Client: My starting design is a 63-residue minibinder against a dinitrogenase iron-molybdenum cofactor biosynthesis domain-containing protein from Thermoprotei. How does it sit?

Target: MSQVICTTVDEDLSFNLFSRARYLILVRDGVIIHREINPALSSVSKRPMVASRCVELGADVVIAPHGSLCFPSYQILRKAGVGIYAINVGERLNVDLTRASKHVDLGEVIYSSFLAVKERIMEAVFHEQ

Starting binder: PESFLDELEELAEKNRNPPSALAIVVALEDYVEEKAKKGKISEEDREDILEQLSVLEEILESQ

Co-folded model of the target and the binder:
């Protein structure tokens, strides 16, 4: 059975952070079967909103671009029993995902949580969106 | 751009272990308190960010 992969990409189909990417997409057998405007762009709960939306859409696997898998998002995906992998920001969707994707470890979740806090601080201090 | 926050992010990426991460949490808490004293962030934002950092600290200490 082919798996449904949920992830986030920009217009040029490069992977980008859950918090910043233009689109949330579902991919099956190398084909985009669903595309929507990234719900994080209109939500205060940026990364967790993406994780929740991927689960709601029935994803079997989530590919989290490096820095996207903060602790709350990780918990959402783990509770849902979804496969979780990471990929570098800037990789293109047409890359061999089985080769380019990496297993997620605690270090990725720790780093992603700090990046989420940094983004929140930048928003609060410099009013960046 | 804020080069101190960029440096802390780089340290977090390169030192992805609980003891190093705890030191970075403390540095971020100090940064947020300094900005609050100077009126650079609202009290609501300060409380929200410090709560997020407190939760992260608890997780790191449990490792």
């Amino acid at each position: 059975m082919s798996q449904v992969i949920c992830t986030t990409v920009d217009e040029d189909l490069s992977f980008n952070l859950f918090s910043r990417a233009r689109y949330l997409i579902l991919v099956r057998d190398g084909v985009i079967i669903h595309r929507e405007i990234n719900p994080a762009l209109s939500s205060v709960s940026k990364r967790p909103m993406v994780a929740s939306r991927c689960v709601e859409l029935g994803a079997d696997v989530v590919i989290a671009p490096h820095g996207s898998l903060c602790f709350p998002s990780y918990q959402i995906l783990r509770k849902a029993g979804v496969g979780i992998y990471a990929i570098n920001v800037g990789e293109r969707l047409n890359v061999d995902l089985t080769r380019a994707s990496k297993h997620v470890d605690l270090g990725e979740v720790i780093y992603s949580s700090f990046l989420a806090v940094k983004e929140r601080i930048m928003e609060a201090v410099f009013h960046e969106q | 751009p804020e080069s101190f926050l960029d440096e802390l992010e780089e340290l977090a990426e390169k030192n992805r272990n609980p003891p190093s991460a705890l030191a970075i949490v403390v540095a971020l808490e100090d940064y947020v308190e300094e900005k609050a004293k100077k009126g650079k962030i609202s009290e609501e934002d300060r409380e929200d960010i410090l709560e997020q950092l407190s939760v992260l600290e608890e997780i790191l200490e449990s490792q």

Consultant: Its three helices lie against a mostly helical stretch of the target. Binder Ala12, Ala21, Ile24, Val25, Leu28 and Leu56 surround target Phe114. Binder Asp6 and Glu9 form salt bridges with target Lys118, as Asp45 and Asp48 do with target Arg120. All structures and effects here are unverified predictions from a structural model.

Client: Call the best design so far the incumbent. In the first trial, does Ile24→Glu with Lys40→Tyr gain or lose affinity?

Consultant: It is predicted to lose affinity. Glu24 keeps isoleucine's contact with target Phe114 and pairs with target Lys118, but binder Asp6 loses its bridge to that lysine. Position 40 hardly meets the target either way. A charge may suit the greasy patch poorly, though neither mutation is tested alone.

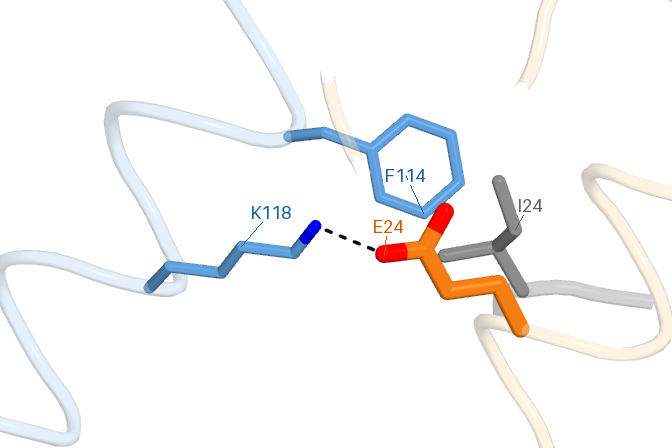
Ile24→Glu beside target Phe114 and Lys118, with the old side chain gray, the new one orange and target residues blue. Each close-up shows one of several predicted models, with close polar atoms joined by dashes; the discussion ignores those that don't recur across predictions.

Client: Suppose I claim Asp6→Gln with Asp48→Tyr makes a better binder. Do you agree?

Consultant: I disagree; predicted binding is far worse. Gln6 gives up the salt bridge to target Lys118, and Tyr48 merely rests against target Arg120. Removing an acidic partner from both positive residues probably explains it.

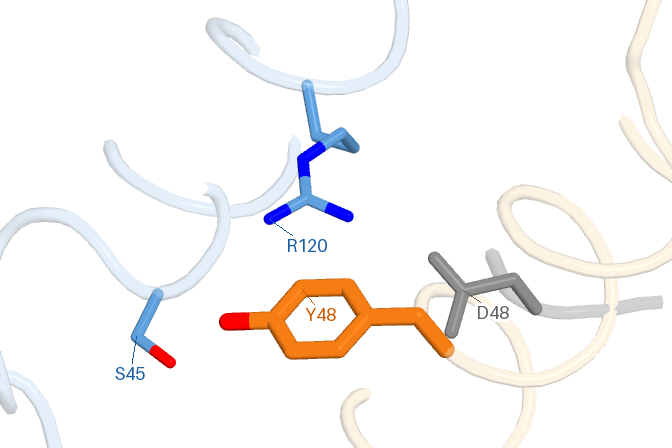
Asp48→Tyr with target Ser45 and Arg120.

Client: Is Ala21→Trp with Ile41→Val bad news for binding?

Consultant: Yes, it is predicted to bind worse. Position 21 trades target Phe114 for Gly107, Ile110 and Tyr111, while the shorter Val41 keeps target Val125 but loses Ala124. Binder Glu13 also loses its hydrogen bond to target His66, so the large ring may be displacing its neighbours.

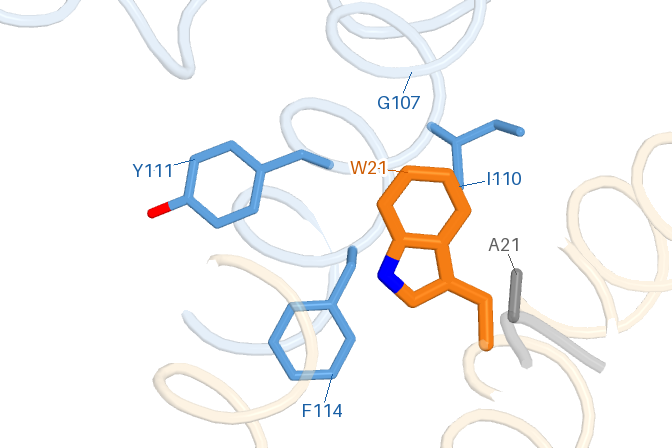
Ala21→Trp with target Gly107, Ile110, Tyr111 and Phe114.

Client: Imagine only Leu5→Arg changes. How does affinity compare?

Consultant: Modelled affinity is far lower. Leucine lies against target Lys118 and Met122, whereas arginine finds no stable contact. Binder Asp6 also loses target Lys118, and Glu9 loses target Tyr111. A positive charge near the lysine plausibly unsettles the first helix.

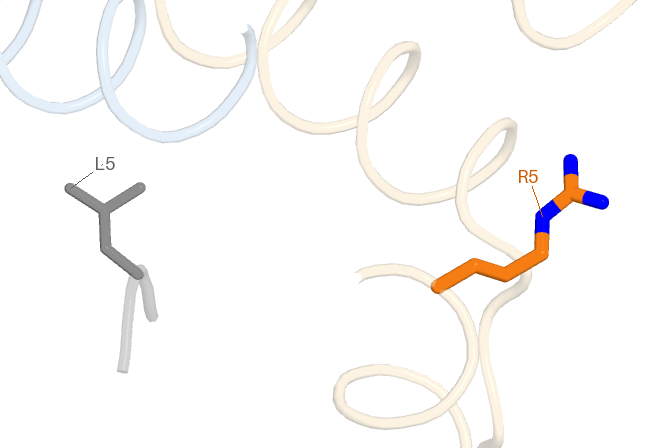
Leu5→Arg, with the old binder laid onto the new pose and no target residue near enough to draw.

Client: Does Leu60→Ala retain, exceed or fall short of the incumbent's binding?

Consultant: It is predicted to fall short. Leucine touches target Ile110, and alanine is apparently too short to maintain that hydrophobic contact.

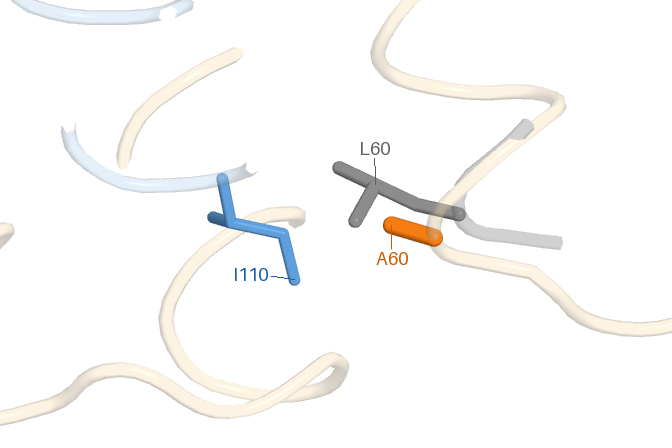
Leu60→Ala with target Ile110.

Client: Is Glu9→Lys a favourable change?

Consultant: No, it is computed to be unfavourable. Glutamate hydrogen-bonds to target Tyr111, touches Leu115 and pairs with Lys118. Lysine keeps none of this, and binder Glu13 loses target His66. Repulsion from target Lys118 is a likely cause.

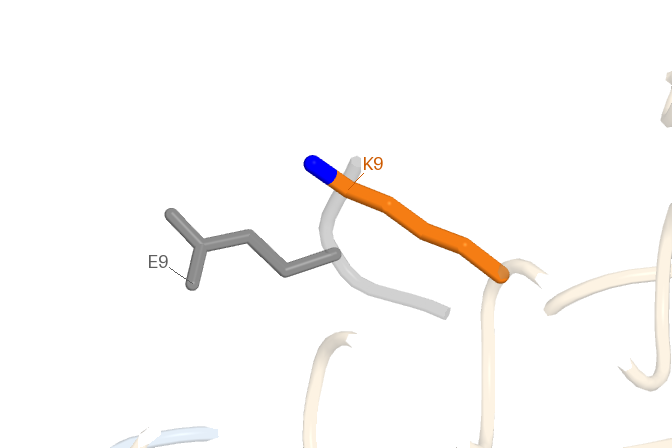
Glu9→Lys, with the old binder laid onto the new pose and no target residue near enough to draw.

Client: Does Ala12→Phe with Asp45→Gln gain or lose affinity?

Consultant: It loses a great deal of predicted affinity. Phe12 keeps target Phe114 and adds Ile110 and Tyr111, but binder Ala21 and Val25 come away from Phe114. Gln45 keeps target Ala124 but loses the bridge to Arg120. Crowding, lost charge or both could be responsible.

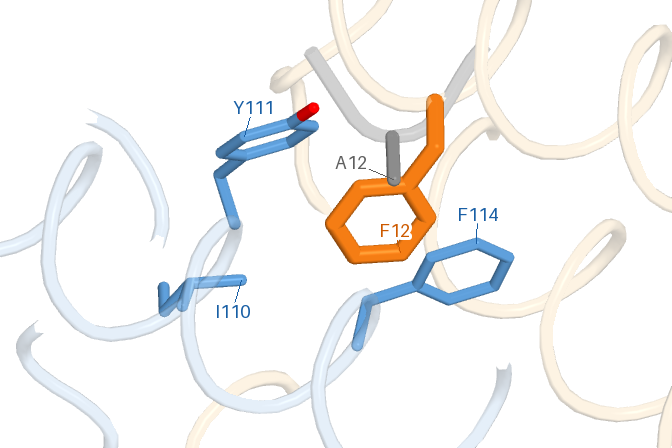
Ala12→Phe with target Ile110, Tyr111 and Phe114.

Client: My next claim is that Ile59→Trp binds better. Agree or disagree?

Consultant: I agree; it is predicted to bind better and becomes the incumbent. Isoleucine touches only target Phe71, while tryptophan also reaches Leu106, Val109 and Ile110. Its broad ring seems to cover a hydrophobic patch that isoleucine leaves open.

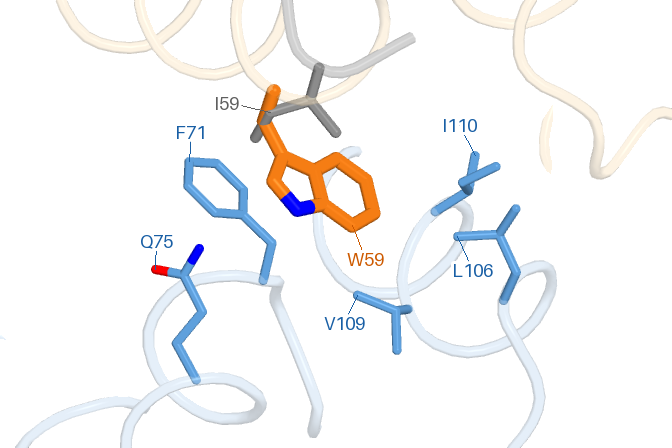
Ile59→Trp with target Phe71, Gln75, Leu106, Val109 and Ile110.

Client: Is Asp48→Leu with Trp59→Ile bad news?

Consultant: Yes, predicted binding is worse. Position 59 shrinks back to touching only target Phe71. Leu48 cannot form a salt bridge with target Arg120, and binder Asp45 loses its bridge too, although Gln52 gains a hydrogen bond there. Both mutations plausibly contribute.

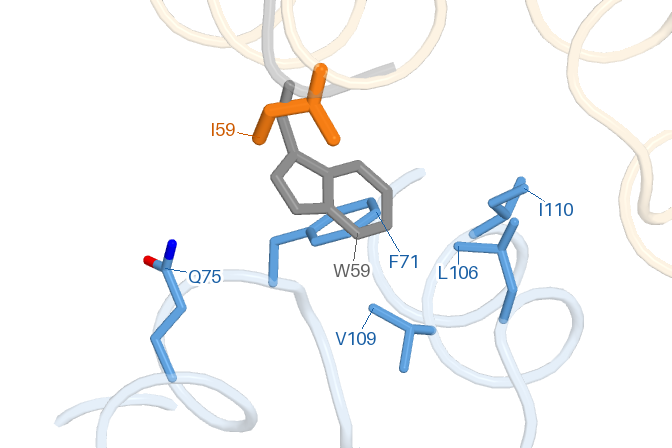
Trp59→Ile with target Phe71, Gln75, Leu106, Val109 and Ile110.

Client: Imagine keeping Trp59 and making Ile24→Ala with Asp48→Leu. How does that compare?

Consultant: Expected affinity is lower. Ala24 still touches target Phe114, with less side chain to offer. Leu48 rests against target Arg120, but the bridges from binder positions 45 and 48 vanish again. Gln52's hydrogen bond returns without rescuing the design.

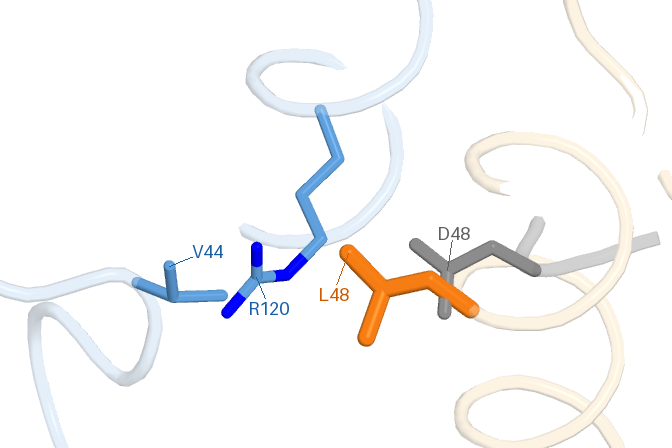
Asp48→Leu with target Val44 and Arg120.

Client: Does Glu2→Arg retain, exceed or fall short of the incumbent's binding?

Consultant: It is predicted to retain it, and the incumbent stays. Glutamate touches target Phe126, while arginine has no lasting partner. This contact at the binder's tip seems dispensable.

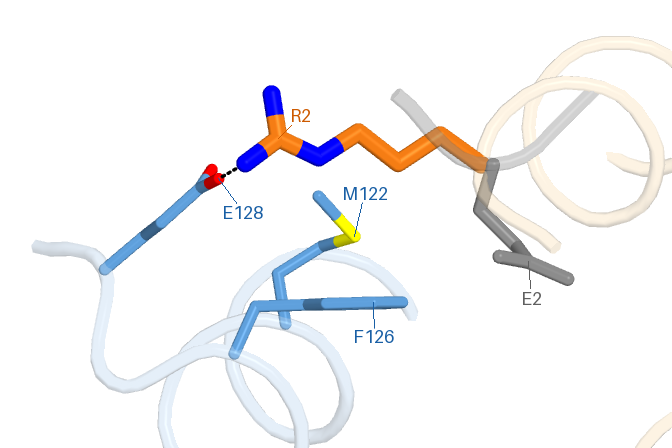
Glu2→Arg with target Met122, Phe126 and Glu128.

Client: Is Arg16→Pro with Leu56→Phe favourable?

Consultant: Yes, the prediction is favourable, and both mutations join Trp59 in the incumbent. Pro16 still touches target Gly107, but gives up arginine's hydrogen bond to that backbone and its bridges to target Asp105 and Glu108. Phe56 meets the same target residues as leucine: Phe71, Ser113 and Phe114. The contacts alone don't explain the gain. Proline may stiffen the loop, or phenylalanine may fit better between the aromatic rings.

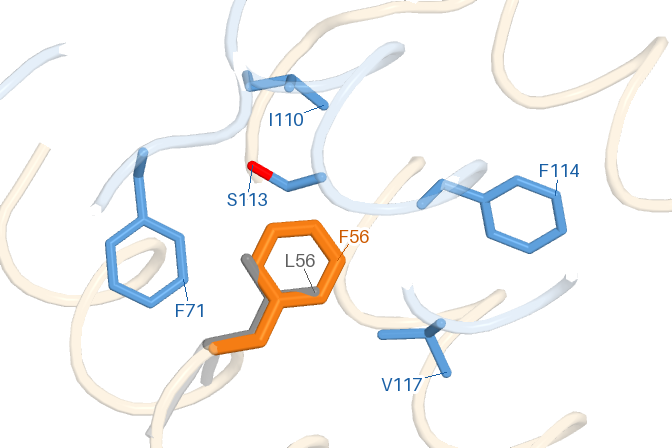
Leu56→Phe with target Phe71, Ile110, Ser113, Phe114 and Val117.

Client: Does Glu9→Asp with Val55→Asn gain or lose affinity?

Consultant: Neither; predicted affinity is conserved, so the incumbent stands. The shorter acid loses target Leu115 but keeps the hydrogen bond to Tyr111 and the bridge to Lys118. Asn55 only grazes target Phe71, suggesting that valine's contact there matters little.

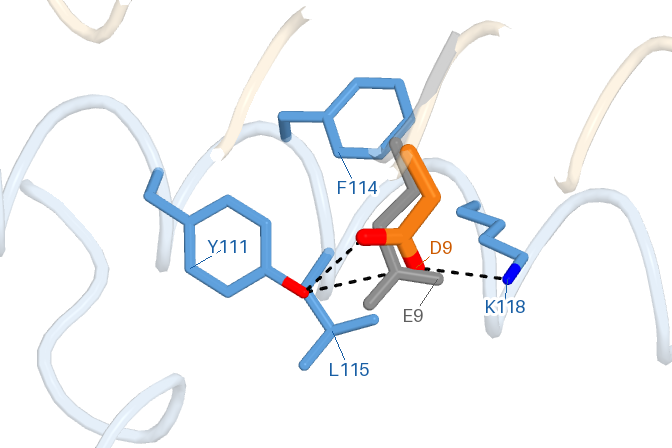
Glu9→Asp with target Tyr111, Phe114, Leu115 and Lys118.

Client: Say I claim Asp6→Glu with Glu9→Leu binds better. Do you agree?

Consultant: I disagree; it is modelled as about equal and isn't carried forward. Both salt bridges to target Lys118 go, as does the hydrogen bond to Tyr111. Yet Glu6 still touches the lysine, and Leu9 lies against target Tyr111, Phe114 and Leu115. Hydrophobic packing may compensate, so position 9 need not be acidic.

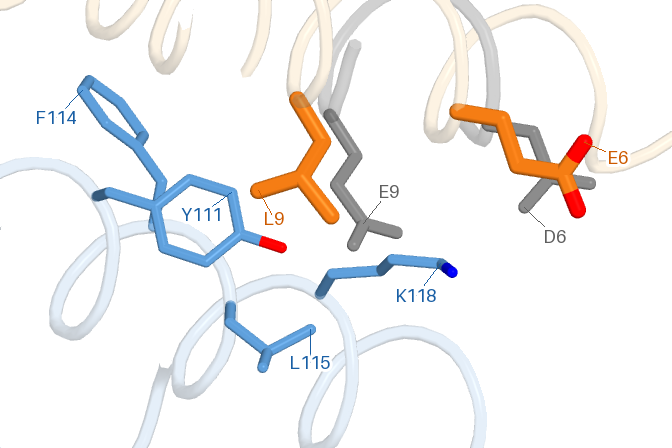
Glu9→Leu and Asp6→Glu with target Tyr111, Phe114, Leu115 and Lys118.

Client: Is Glu13→Gln with Ile49→Thr bad news?

Consultant: No, it is predicted to be neither good nor bad, leaving the incumbent in place. Position 13 shifts its hydrogen bond from target His66 to Tyr111. Threonine, branched like isoleucine, preserves the contacts with target Arg120 and Ile121.

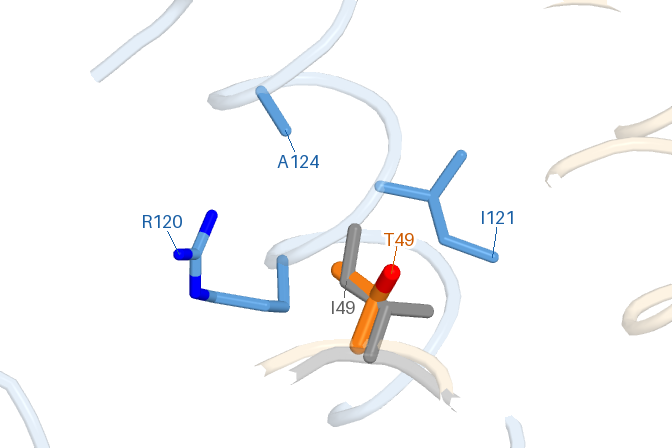
Ile49→Thr with target Arg120, Ile121 and Ala124.

Client: Imagine Leu53→Tyr alone. Is affinity higher or lower?

Consultant: It is predicted to be lower. Leucine sits against target Val117, which tyrosine scarcely reaches. The longer, rigid side chain probably fits this spot poorly.

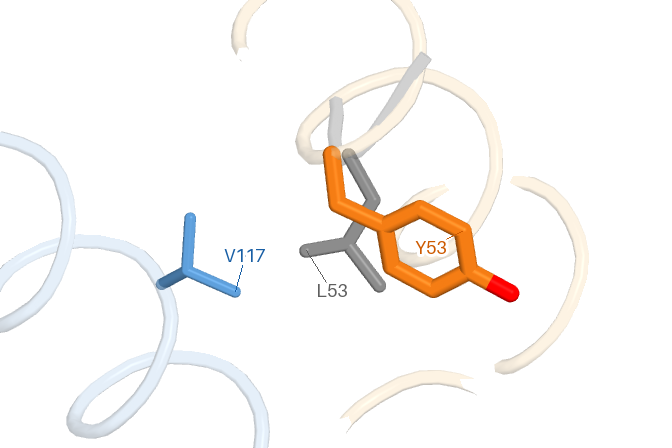
Leu53→Tyr with target Val117.

Client: Does Asp48→Glu retain, exceed or fall short of the incumbent's binding?

Consultant: It retains it in the prediction, so Asp48 stays. Either acid bridges to target Arg120. Given the tyrosine and leucine variants, charge seems to matter more than length, although those carry other mutations too.

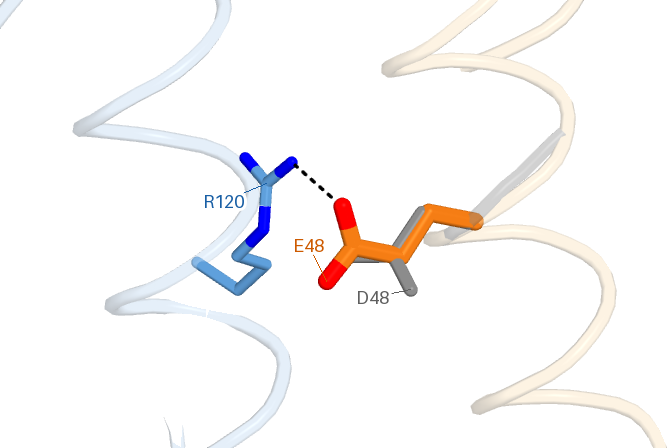
Asp48→Glu with target Arg120.

Client: Is Glu13→Gln favourable by itself?

Consultant: It is computed to be neutral and isn't kept. Like glutamate, glutamine here hydrogen-bonds to target His66 and lies against Tyr111, so the charge appears unnecessary.

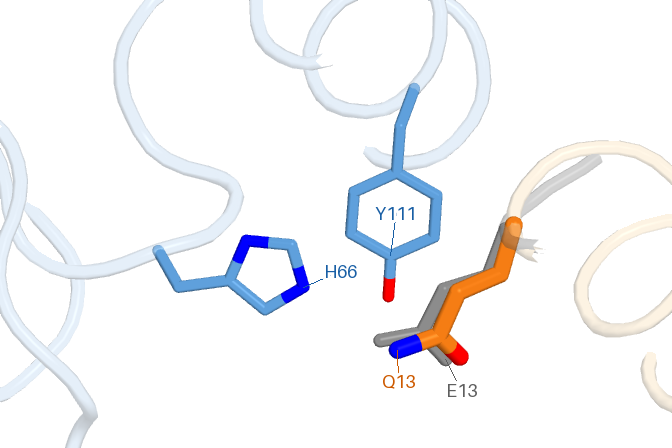
Glu13→Gln with target His66 and Tyr111.

Client: Does Leu8→His gain or lose affinity?

Consultant: Neither; expected affinity is about the same, and the incumbent holds. Histidine loses leucine's contact with target Phe114, perhaps tolerably because other binder residues still surround that ring.

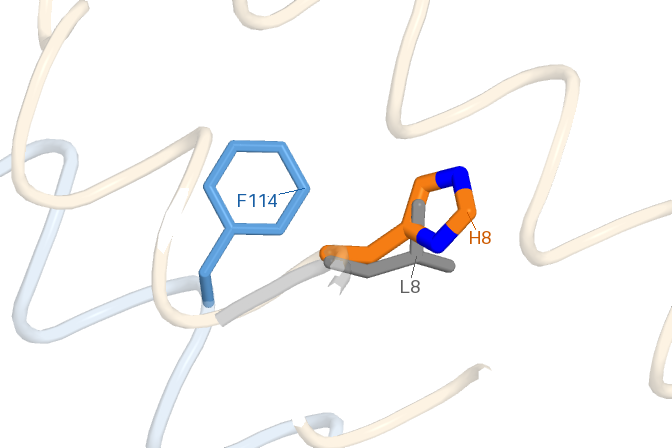
Leu8→His with target Phe114.

Client: Which design is best overall?

Consultant: The one carrying Arg16→Pro, Leu56→Phe and Ile59→Trp. It is predicted to bind better than the start, with a confidently modelled interface.

Final binder: PESFLDELEELAEKNPNPPSALAIVVALEDYVEEKAKKGKISEEDREDILEQLSVFEEWLESQ

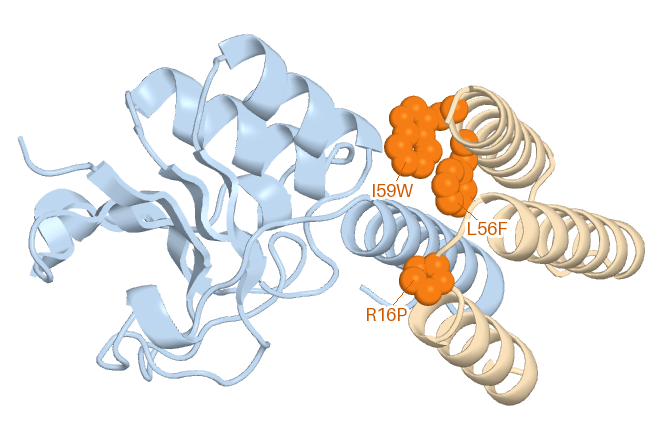
The final complex, with the target pale blue, the binder pale orange and side chains that differ from the start as orange spheres.

Client: What does this target want from a binder?

Consultant: The predictions favor hydrophobic coverage flanked by acids. The clearest gain is tryptophan at binder position 59, across target Phe71, Leu106, Val109 and Ile110. Pro16 and Phe56 are favored as a pair. Leucine suits binder positions 5, 53 and 60, against target Met122, Val117 and Ile110 respectively.

Paired mutations suggest, less firmly, keeping Ile24 and the small Ala12 and Ala21 near target Phe114, acids at binder 45 and 48 for target Arg120, and an acid at 6 near target Lys118. Binder position 9 accepts either acid, or leucine alongside Glu6. Positions 2, 8, 13, 49 and 55 tolerate the changes tried.

The predictions disfavor positive charge at binder 5 or 9, shortening Leu60 and putting tyrosine at 53. Large rings at 12 or 21 also look risky: they reach more of the target, but neighbouring contacts are lost.